Engineer: How does an antibody grip a run of strands where acidic side chains sit among aromatic and aliphatic ones? The target is a DUF2283 domain-containing protein from a marine sediment metagenome.

Target sequence: MIKHVEYDRKANAIYIYFSDKAVAHTKKLDDMRYIDYDSEDAIVGVELLRVNDAVITDNLPNRAEIERALANKGIRAYA

Starting Fv, numbered sequentially along each chain: VH: QVQLVQSGAELKKPGSSVKVSCKASGYTFTDYAMNWVKQAPGQGLEWIGRIYPDDGSAHYNQDFKDKATLTVDKSTNTAYMELSSLRSEDTAVYYCARGTVGALADWGQGTLVTVSS VL: DIQMTQSPSTLSASVGDRVTITCKASENIYRRLSWYQQKPGKAPKLLIYGATILQTGVPSRFSGSGSGTDFTLTISSLQPDDFATYYCGQKRPTTITFGQGTKVEVK

Predicted complex (target, then binder):
């Protein structure tokens, strides 16, 4: 469940928070998509870059929830 | 034209408390966390914590968990930081700053809190 | 917690010099690094975020580079307005840590 969404239109980036726990490690899907995990491998959040080019949501955790959050901010998602 | 306007300087005695305000304008207040940063005289920057105005949840630097309390008033777009049990080492300039992805993008003018015995 | 170490602590330079400031993180922070400028009596000002991206209104003589643990702020030709203290900062979702600062002063 998403807790917070930080959308920076000038930086063309969005961070989607799922928990308030400390980040223990990060998985880089590619240059535009990072997934942060806590020490128990639970999702903390997702960092998405270059979001004005539409976001690829393949392999993102909680994909449907993230896609709704992106749509609410007017960000296109590539299904 | 994001603006963060902080309350004025405070002169306090040890053991008292102080509440610093930060009024935001020029953006949607509930879309971004508000951060607080301490700068003691002649020193660097130290992050205190942040608050999410949308649900009022706050996250603190462990060094400040028993010192600072962060709150917001969404109806006035104002964030507050309360410092308790003031001591001389709490003398500093305190900044509010709007957090964006990866950075503290916009800063208030700072509030000097002086604790004198 | 992530520690950020800047070098040098103080740097003497002349107008027109190329100035380089480094920041090292105690662990991999990818490109999650920002640079700030602060003049006496003023609030810090964001210069660079995402390690390399200039904030709007920042002169192009400022540039950032690096990823992982080693980061550099460069001023290609120092101007009188650039004498200030510079801080790097990392922003994780739950914590923010600053370097100790680098003062750039008149030679």
């Amino acid at each position: 469940m998403i807790k917070h969404v930080e959308y920076d239109r000038k930086a063309n980036a969005i961070y989607i928070y799922f928990s308030d726990k400390a980040v223990a490690h990060t998985k880089k899907l590619d240059d535009m998509r990072y997934i942060d995990y806590d020490s128990e491998d639970a999702i903390v959040g997702v960092e998405l870059l270059r979001v004005n080019d539409a976001v690829i949501t393949d392999n993102l955790p909680n994909r449907a929830e993230i896609e709704r959050a992106l749509a609410n901010k007017g960000i296109r998602a590539y299904a | 034209q994001v603006q963060l306007v902080q309350s004025g300087a405070e002169l306090k005695k040890p053991g008292s408390s102080v509440k610093v305000s930060c009024k935001a304008s020029g953006y949607t207040f509930t879309d971004y966390a508000m951060n607080w940063v301490k700068q003691a005289p002649g020193q660097g920057l130290e992050w205190i914590g942040r608050i999410y105005p949308d649900d009022g949840s706050a996250h603190y630097n462990q060094d400040f968990k028993d010192k600072a309390t962060l709150t917001v008033d969404k109806s006035t777009n104002t964030a507050y930081m309360e410092l308790s049990s003031l001591r001389s080492e709490d003398t500093a300039v305190y900044y509010c700053a709007r957090g964006t992805v990866g950075a503290l993008a916009d800063w208030g003018q700072g509030t000097l809190v002086t604790v004198s015995s | 917690d992530i520690q950020m170490t800047q070098s040098p602590s103080t740097l003497s330079a002349s107008v027109g010099d190329r100035v380089t400031i480094t920041c090292k993180a105690s662990e991999n922070i990818y490109r999650r690094l920002s640079w700030y400028q602060q003049k006496p009596g003023k609030a810090p000002k964001l210069l660079i975020y995402g390690a390399t991206i200039l904030q709007t209104g920042v002169p192009s003589r400022f540039s950032g580079s690096g990823s992982g643990t080693d980061f550099t702020l460069t001023i290609s030709s120092l101007q009188p307005d650039d004498f200030a203290t510079y801080y790097c900062g990392q922003k994780r979702p739950t914590t923010i840590t600053f370097g100790q600062g680098t003062k750039v002063e008149v030679k």

Analyst: It has to cover the nonpolar surface while leaving nearby charges a partner or access to water. Every structure and binding outcome here is a computed prediction, with nothing measured. Each round is compared with the parent, the best design so far.

Engineer: What happens with VH A33P in CDR-H1 plus VL Y30R in CDR-L1?

Analyst: The pair ranks far lower, with no reliable binding mode predicted. In the parent, VH Ala33 only grazes target Glu6, while VL Tyr30 rests against target Thr26 and Tyr34 and hydrogen-bonds to the Thr26 backbone. Proline may distort its loop, or arginine may replace the ring poorly; the effects cannot be separated.

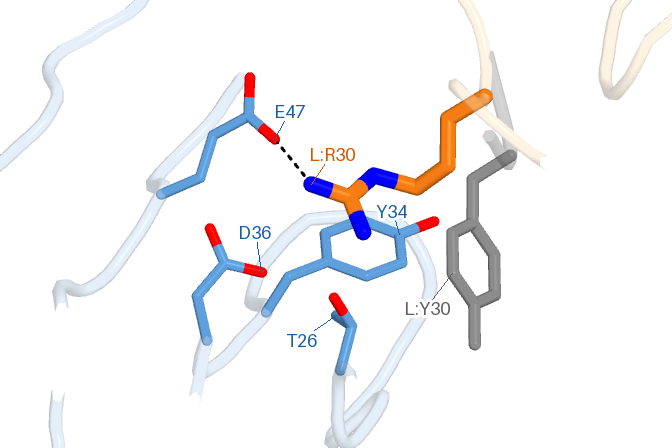
VL Y30R near target Thr26 and Tyr34, with the old side chain gray, the new one orange and target residues blue. These views use one predicted model apiece and draw its polar contacts as dashes; only those that persist from model to model count as bonds in the text.

Engineer: And VL T94N, in CDR-L3?

Analyst: It ranks higher and becomes the parent. Threonine lies against target Asp20 and Ala22. Asparagine keeps the Asp20 contact and hydrogen-bonds to the backbone of Asp20 and Lys21, so its amide seems suited to this target loop. That apparently outweighs losing the VL Lys91 salt bridge to target Glu6 and the VL Pro93 backbone bond to target Tyr17.

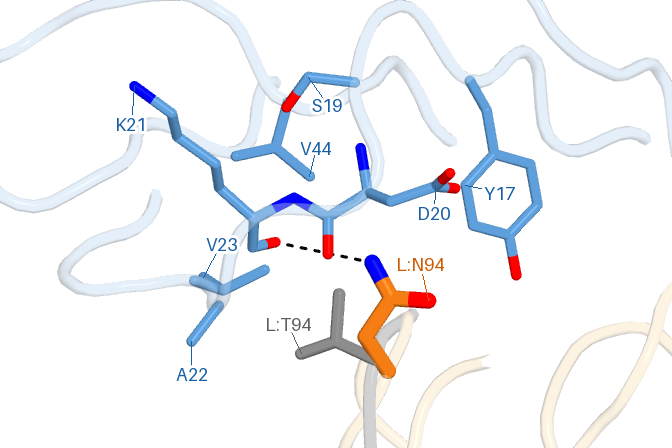
VL T94N beside target Asp20, Lys21 and Ala22.

Engineer: What does asparagine do in CDR-H3, as VH V101N?

Analyst: That ranks far lower, and no dependable pose emerges. Valine nestles among target Ala13, Ile14, Asp8 and Glu47. Despite the acids, this spot probably wants a nonpolar group, since an amide gives up water on burial and needs well-placed partners in return.

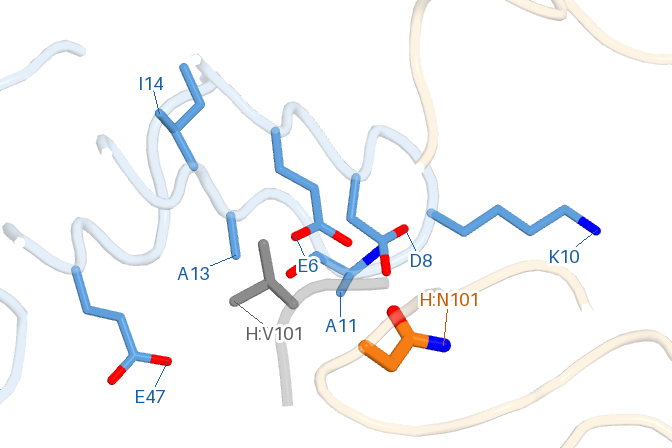
VH V101N among target Asp8, Ala13, Ile14 and Glu47.

Engineer: How about VL R31I in CDR-L1 together with VL P93V in CDR-L3?

Analyst: They rank far lower, leaving the complex uncertain. VL Arg31 bonds to the backbone of target Asp31, which isoleucine's side chain cannot do. VL Pro93 fits against target Tyr15, Tyr17 and Val23, and valine lacks its loop-stiffening ring. Either change could be responsible.

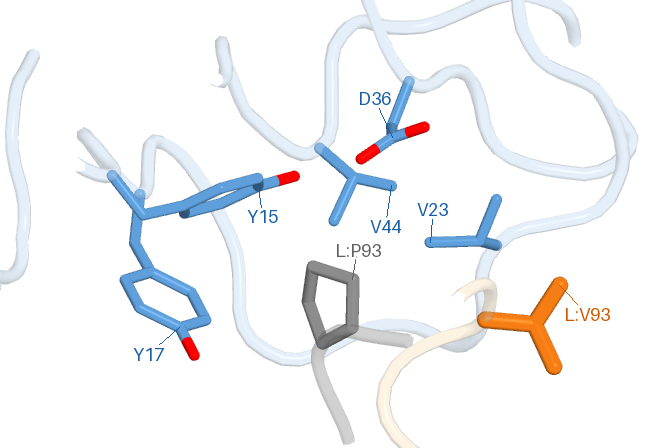
VL P93V near target Tyr15, Tyr17 and Val23, with the variant laid onto the earlier design's pose.

Engineer: What about VL R31N alone?

Analyst: It ranks lower. Asparagine loses the bond to the target Asp31 backbone and merely brushes target Tyr34 and Leu49, presumably lacking arginine's reach. Gains elsewhere, including a restored VL Lys91 salt bridge, do not compensate.

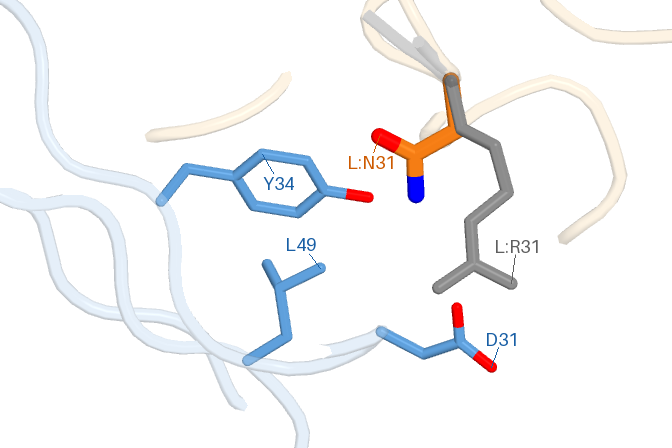
VL R31N with target Asp31, Tyr34 and Leu49.

Engineer: Where does VH Y52W, in CDR-H2, land?

Analyst: Far higher, and it is carried forward. The parent's tyrosine touches target His4 and Glu6; tryptophan keeps both and reaches Tyr17. Its broader ring likely covers the strands better. The VL Lys91 bridge to target Glu6 returns and VL Asn94 bonds to the target Ser19 backbone, although VH Ser57, VL Arg31 and VL Arg32 lose hydrogen bonds.

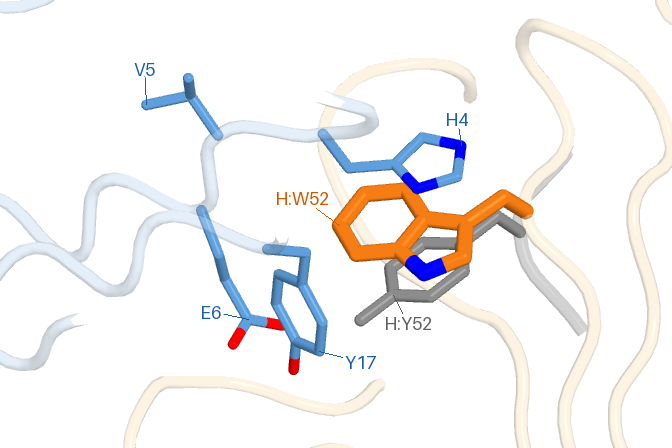
VH Y52W alongside target His4, Glu6 and Tyr17.

Engineer: And VH D55S, in the same loop?

Analyst: The design ranks lower. Aspartate hydrogen-bonds to target His4, whereas serine hardly meets it. A carboxylate is a good acceptor for histidine, and the shorter, neutral hydroxyl probably cannot stand in.

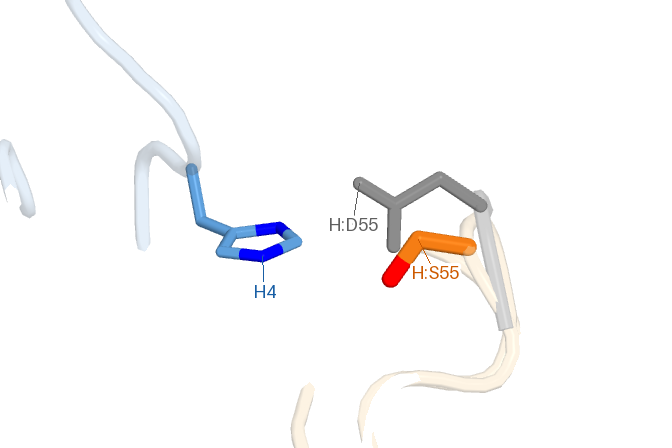
VH D55S next to target His4.

Engineer: What about its neighbor, VH D54E?

Analyst: It ranks about level, so the parent stays. Both acids hydrogen-bond to target His4, suggesting there is room for an extra methylene when the carboxylate is kept.

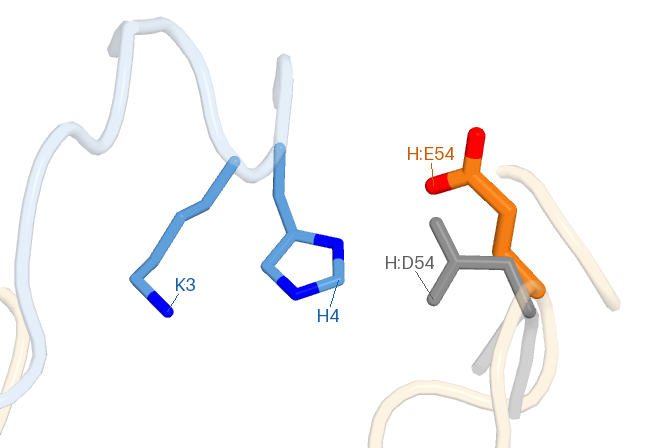
VH D54E near target Lys3 and His4.

Engineer: How does VL I53N in CDR-L2 fare with VL R92G in CDR-L3?

Analyst: Together they rank higher and form the new parent. Position 53 has no persistent target contact with either residue, and glycine gives up arginine's packing and backbone hydrogen bond with target Val23. Meanwhile VL Pro93 reaches target Val44, VH His59 meets target Asp20, and VH Ser57 regains target His4. Glycine might let CDR-L3 settle differently, but neither mutation can be credited alone.

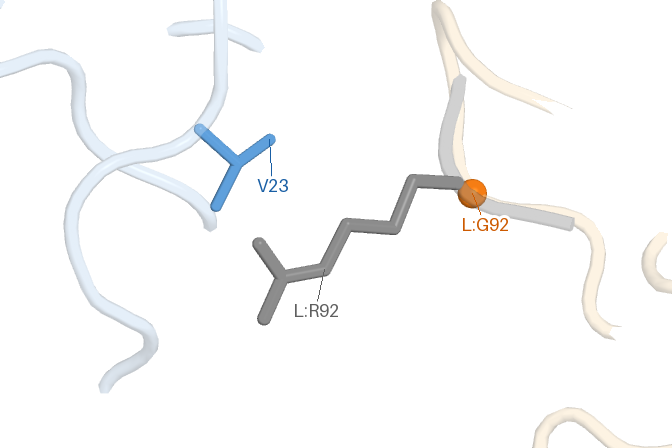
VL R92G beside target Val23.

Engineer: What comes of VH W52S with VH H59T, both in CDR-H2?

Analyst: This variant ranks far lower. Tryptophan's spread over target His4, Glu6 and Tyr17 shrinks to a glancing touch on His4, and threonine scarcely reaches target Asp20, where histidine rested. Lost ring surface is a plausible cause, though each mutation's share is unknown.

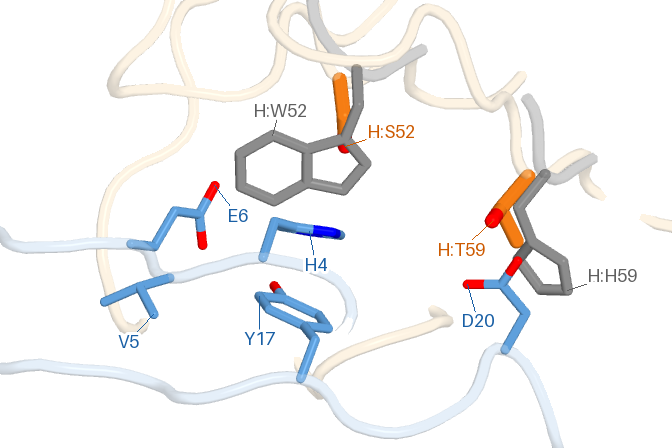
VH W52S and H59T with target His4, Glu6, Tyr17 and Asp20.

Engineer: And VH G99N with VH T100R, in CDR-H3?

Analyst: Lower is how they rank. Where glycine just skims target Glu6, asparagine hydrogen-bonds to it and to target Tyr17. Arginine keeps threonine's contact with target Asp8 and adds a salt bridge. However, VL Lys91 loses its bridge to Glu6. Competition for that acid or loop strain could offset the new bonds, but the contacts do not settle it.

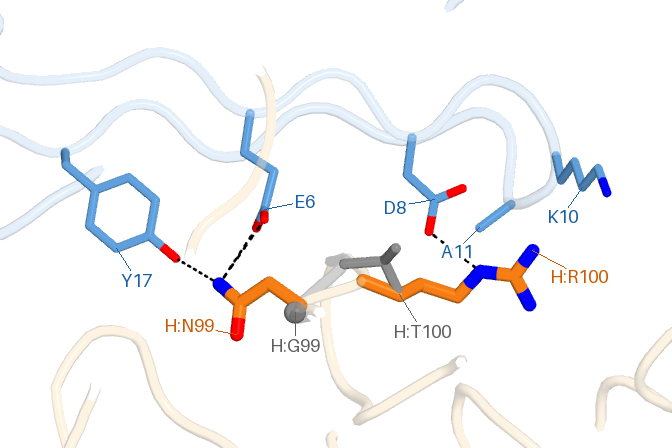
VH G99N and T100R near target Glu6, Asp8 and Tyr17.

Engineer: What does VL R31M do?

Analyst: The ranking is essentially unchanged, and the parent is kept. Arginine by now only brushes target Asp31 and Leu49, and methionine makes no lasting contact. Unlike in the asparagine round, there is no hydrogen bond to lose, which may explain the tolerance.

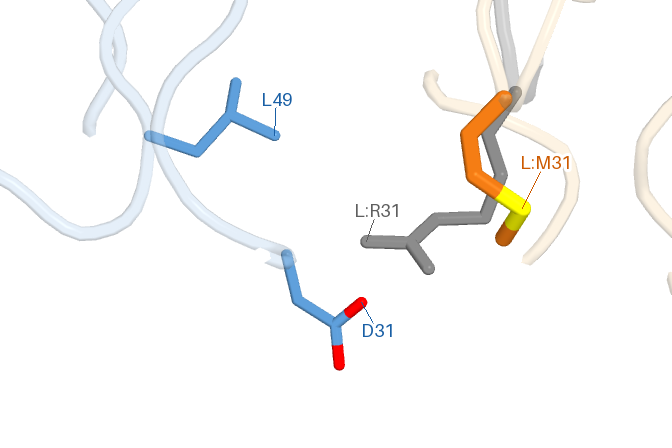
VL R31M with target Asp31 and Leu49.

Engineer: And next door, VL Y30L?

Analyst: It ranks on a par with the parent and is not adopted. Leucine leans on target Thr26 and Tyr34 just as tyrosine does, so nonpolar bulk appears sufficient here.

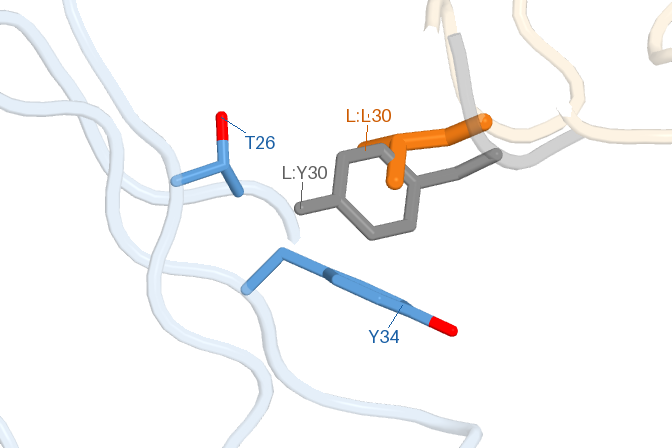
VL Y30L against target Thr26 and Tyr34.

Engineer: What about VL P93D, in CDR-L3?

Analyst: It ranks lower. Proline contacts target Tyr15, Tyr17, Val23 and Val44, while aspartate only skirts Ala22 and Val23. VL Asn94 also slips off target Asp20. A charge likely suits this hydrophobic patch poorly, and the loop may miss proline's rigidity.

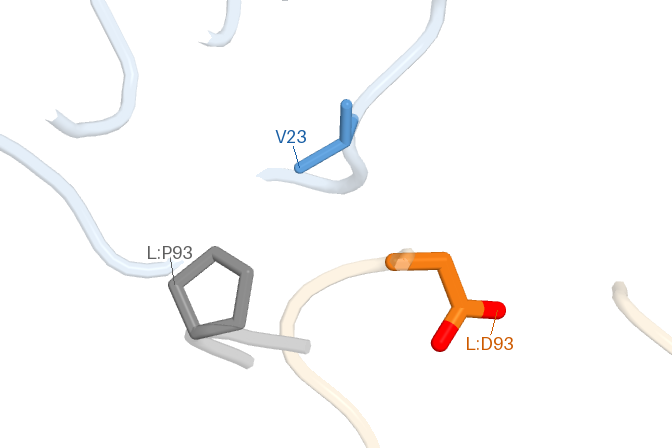
VL P93D near target Val23, with the old binder laid onto the new pose.

Engineer: And VH D31S, in CDR-H1?

Analyst: It ranks much the same, leaving the parent in place. Aspartate has only faint contact with target Val5, Glu6 and Lys73, and serine with Val5 alone. The position seems peripheral.

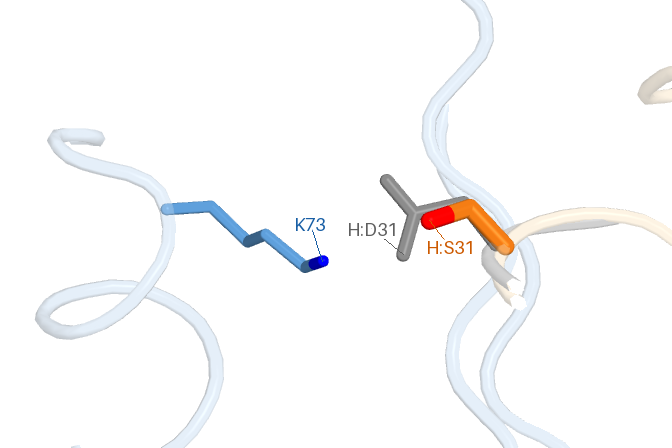
VH D31S near target Lys73.

Engineer: Which design is best overall?

Analyst: The one carrying VH Y52W with VL I53N, R92G and T94N. It ranks far higher than the start, and its interface is predicted with confidence.

Its sequence: VH: QVQLVQSGAELKKPGSSVKVSCKASGYTFTDYAMNWVKQAPGQGLEWIGRIWPDDGSAHYNQDFKDKATLTVDKSTNTAYMELSSLRSEDTAVYYCARGTVGALADWGQGTLVTVSS VL: DIQMTQSPSTLSASVGDRVTITCKASENIYRRLSWYQQKPGKAPKLLIYGATNLQTGVPSRFSGSGSGTDFTLTISSLQPDDFATYYCGQKGPNTITFGQGTKVEVK

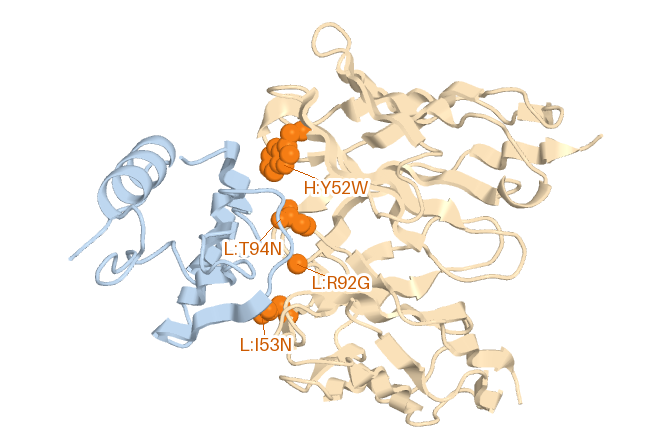
The final complex, with the target pale blue, the binder pale orange and side chains that differ from the start as orange spheres.

Engineer: So what does this target want from a binder?

Analyst: The predictions favor nonpolar anchors: a broad aromatic at VH 52 over target His4, Glu6 and Tyr17, valine at VH 101 by target Ala13 and Ile14, and proline at VL 93 against target Tyr15, Tyr17, Val23 and Val44. VL 30 takes tyrosine or leucine.

Around these, they favor an amide at VL 94 for the backbone of the target's Ser19 to Lys21 loop, and acids at VH 54 and 55 near target His4. In the modelled complex, VH Arg50 pairs with target Asp20, VL Lys91 with target Glu6, and VL Arg32 with target Asp36 and Glu47, though no round mutates those binder residues. VL Gly92 and Asn53 are supported only as a pair.

The predictions disfavor polar replacements at VH 101 and VL 93, trimming CDR-H2 to small side chains, and enlarging VH 99 and 100 together, even when that adds polar bonds.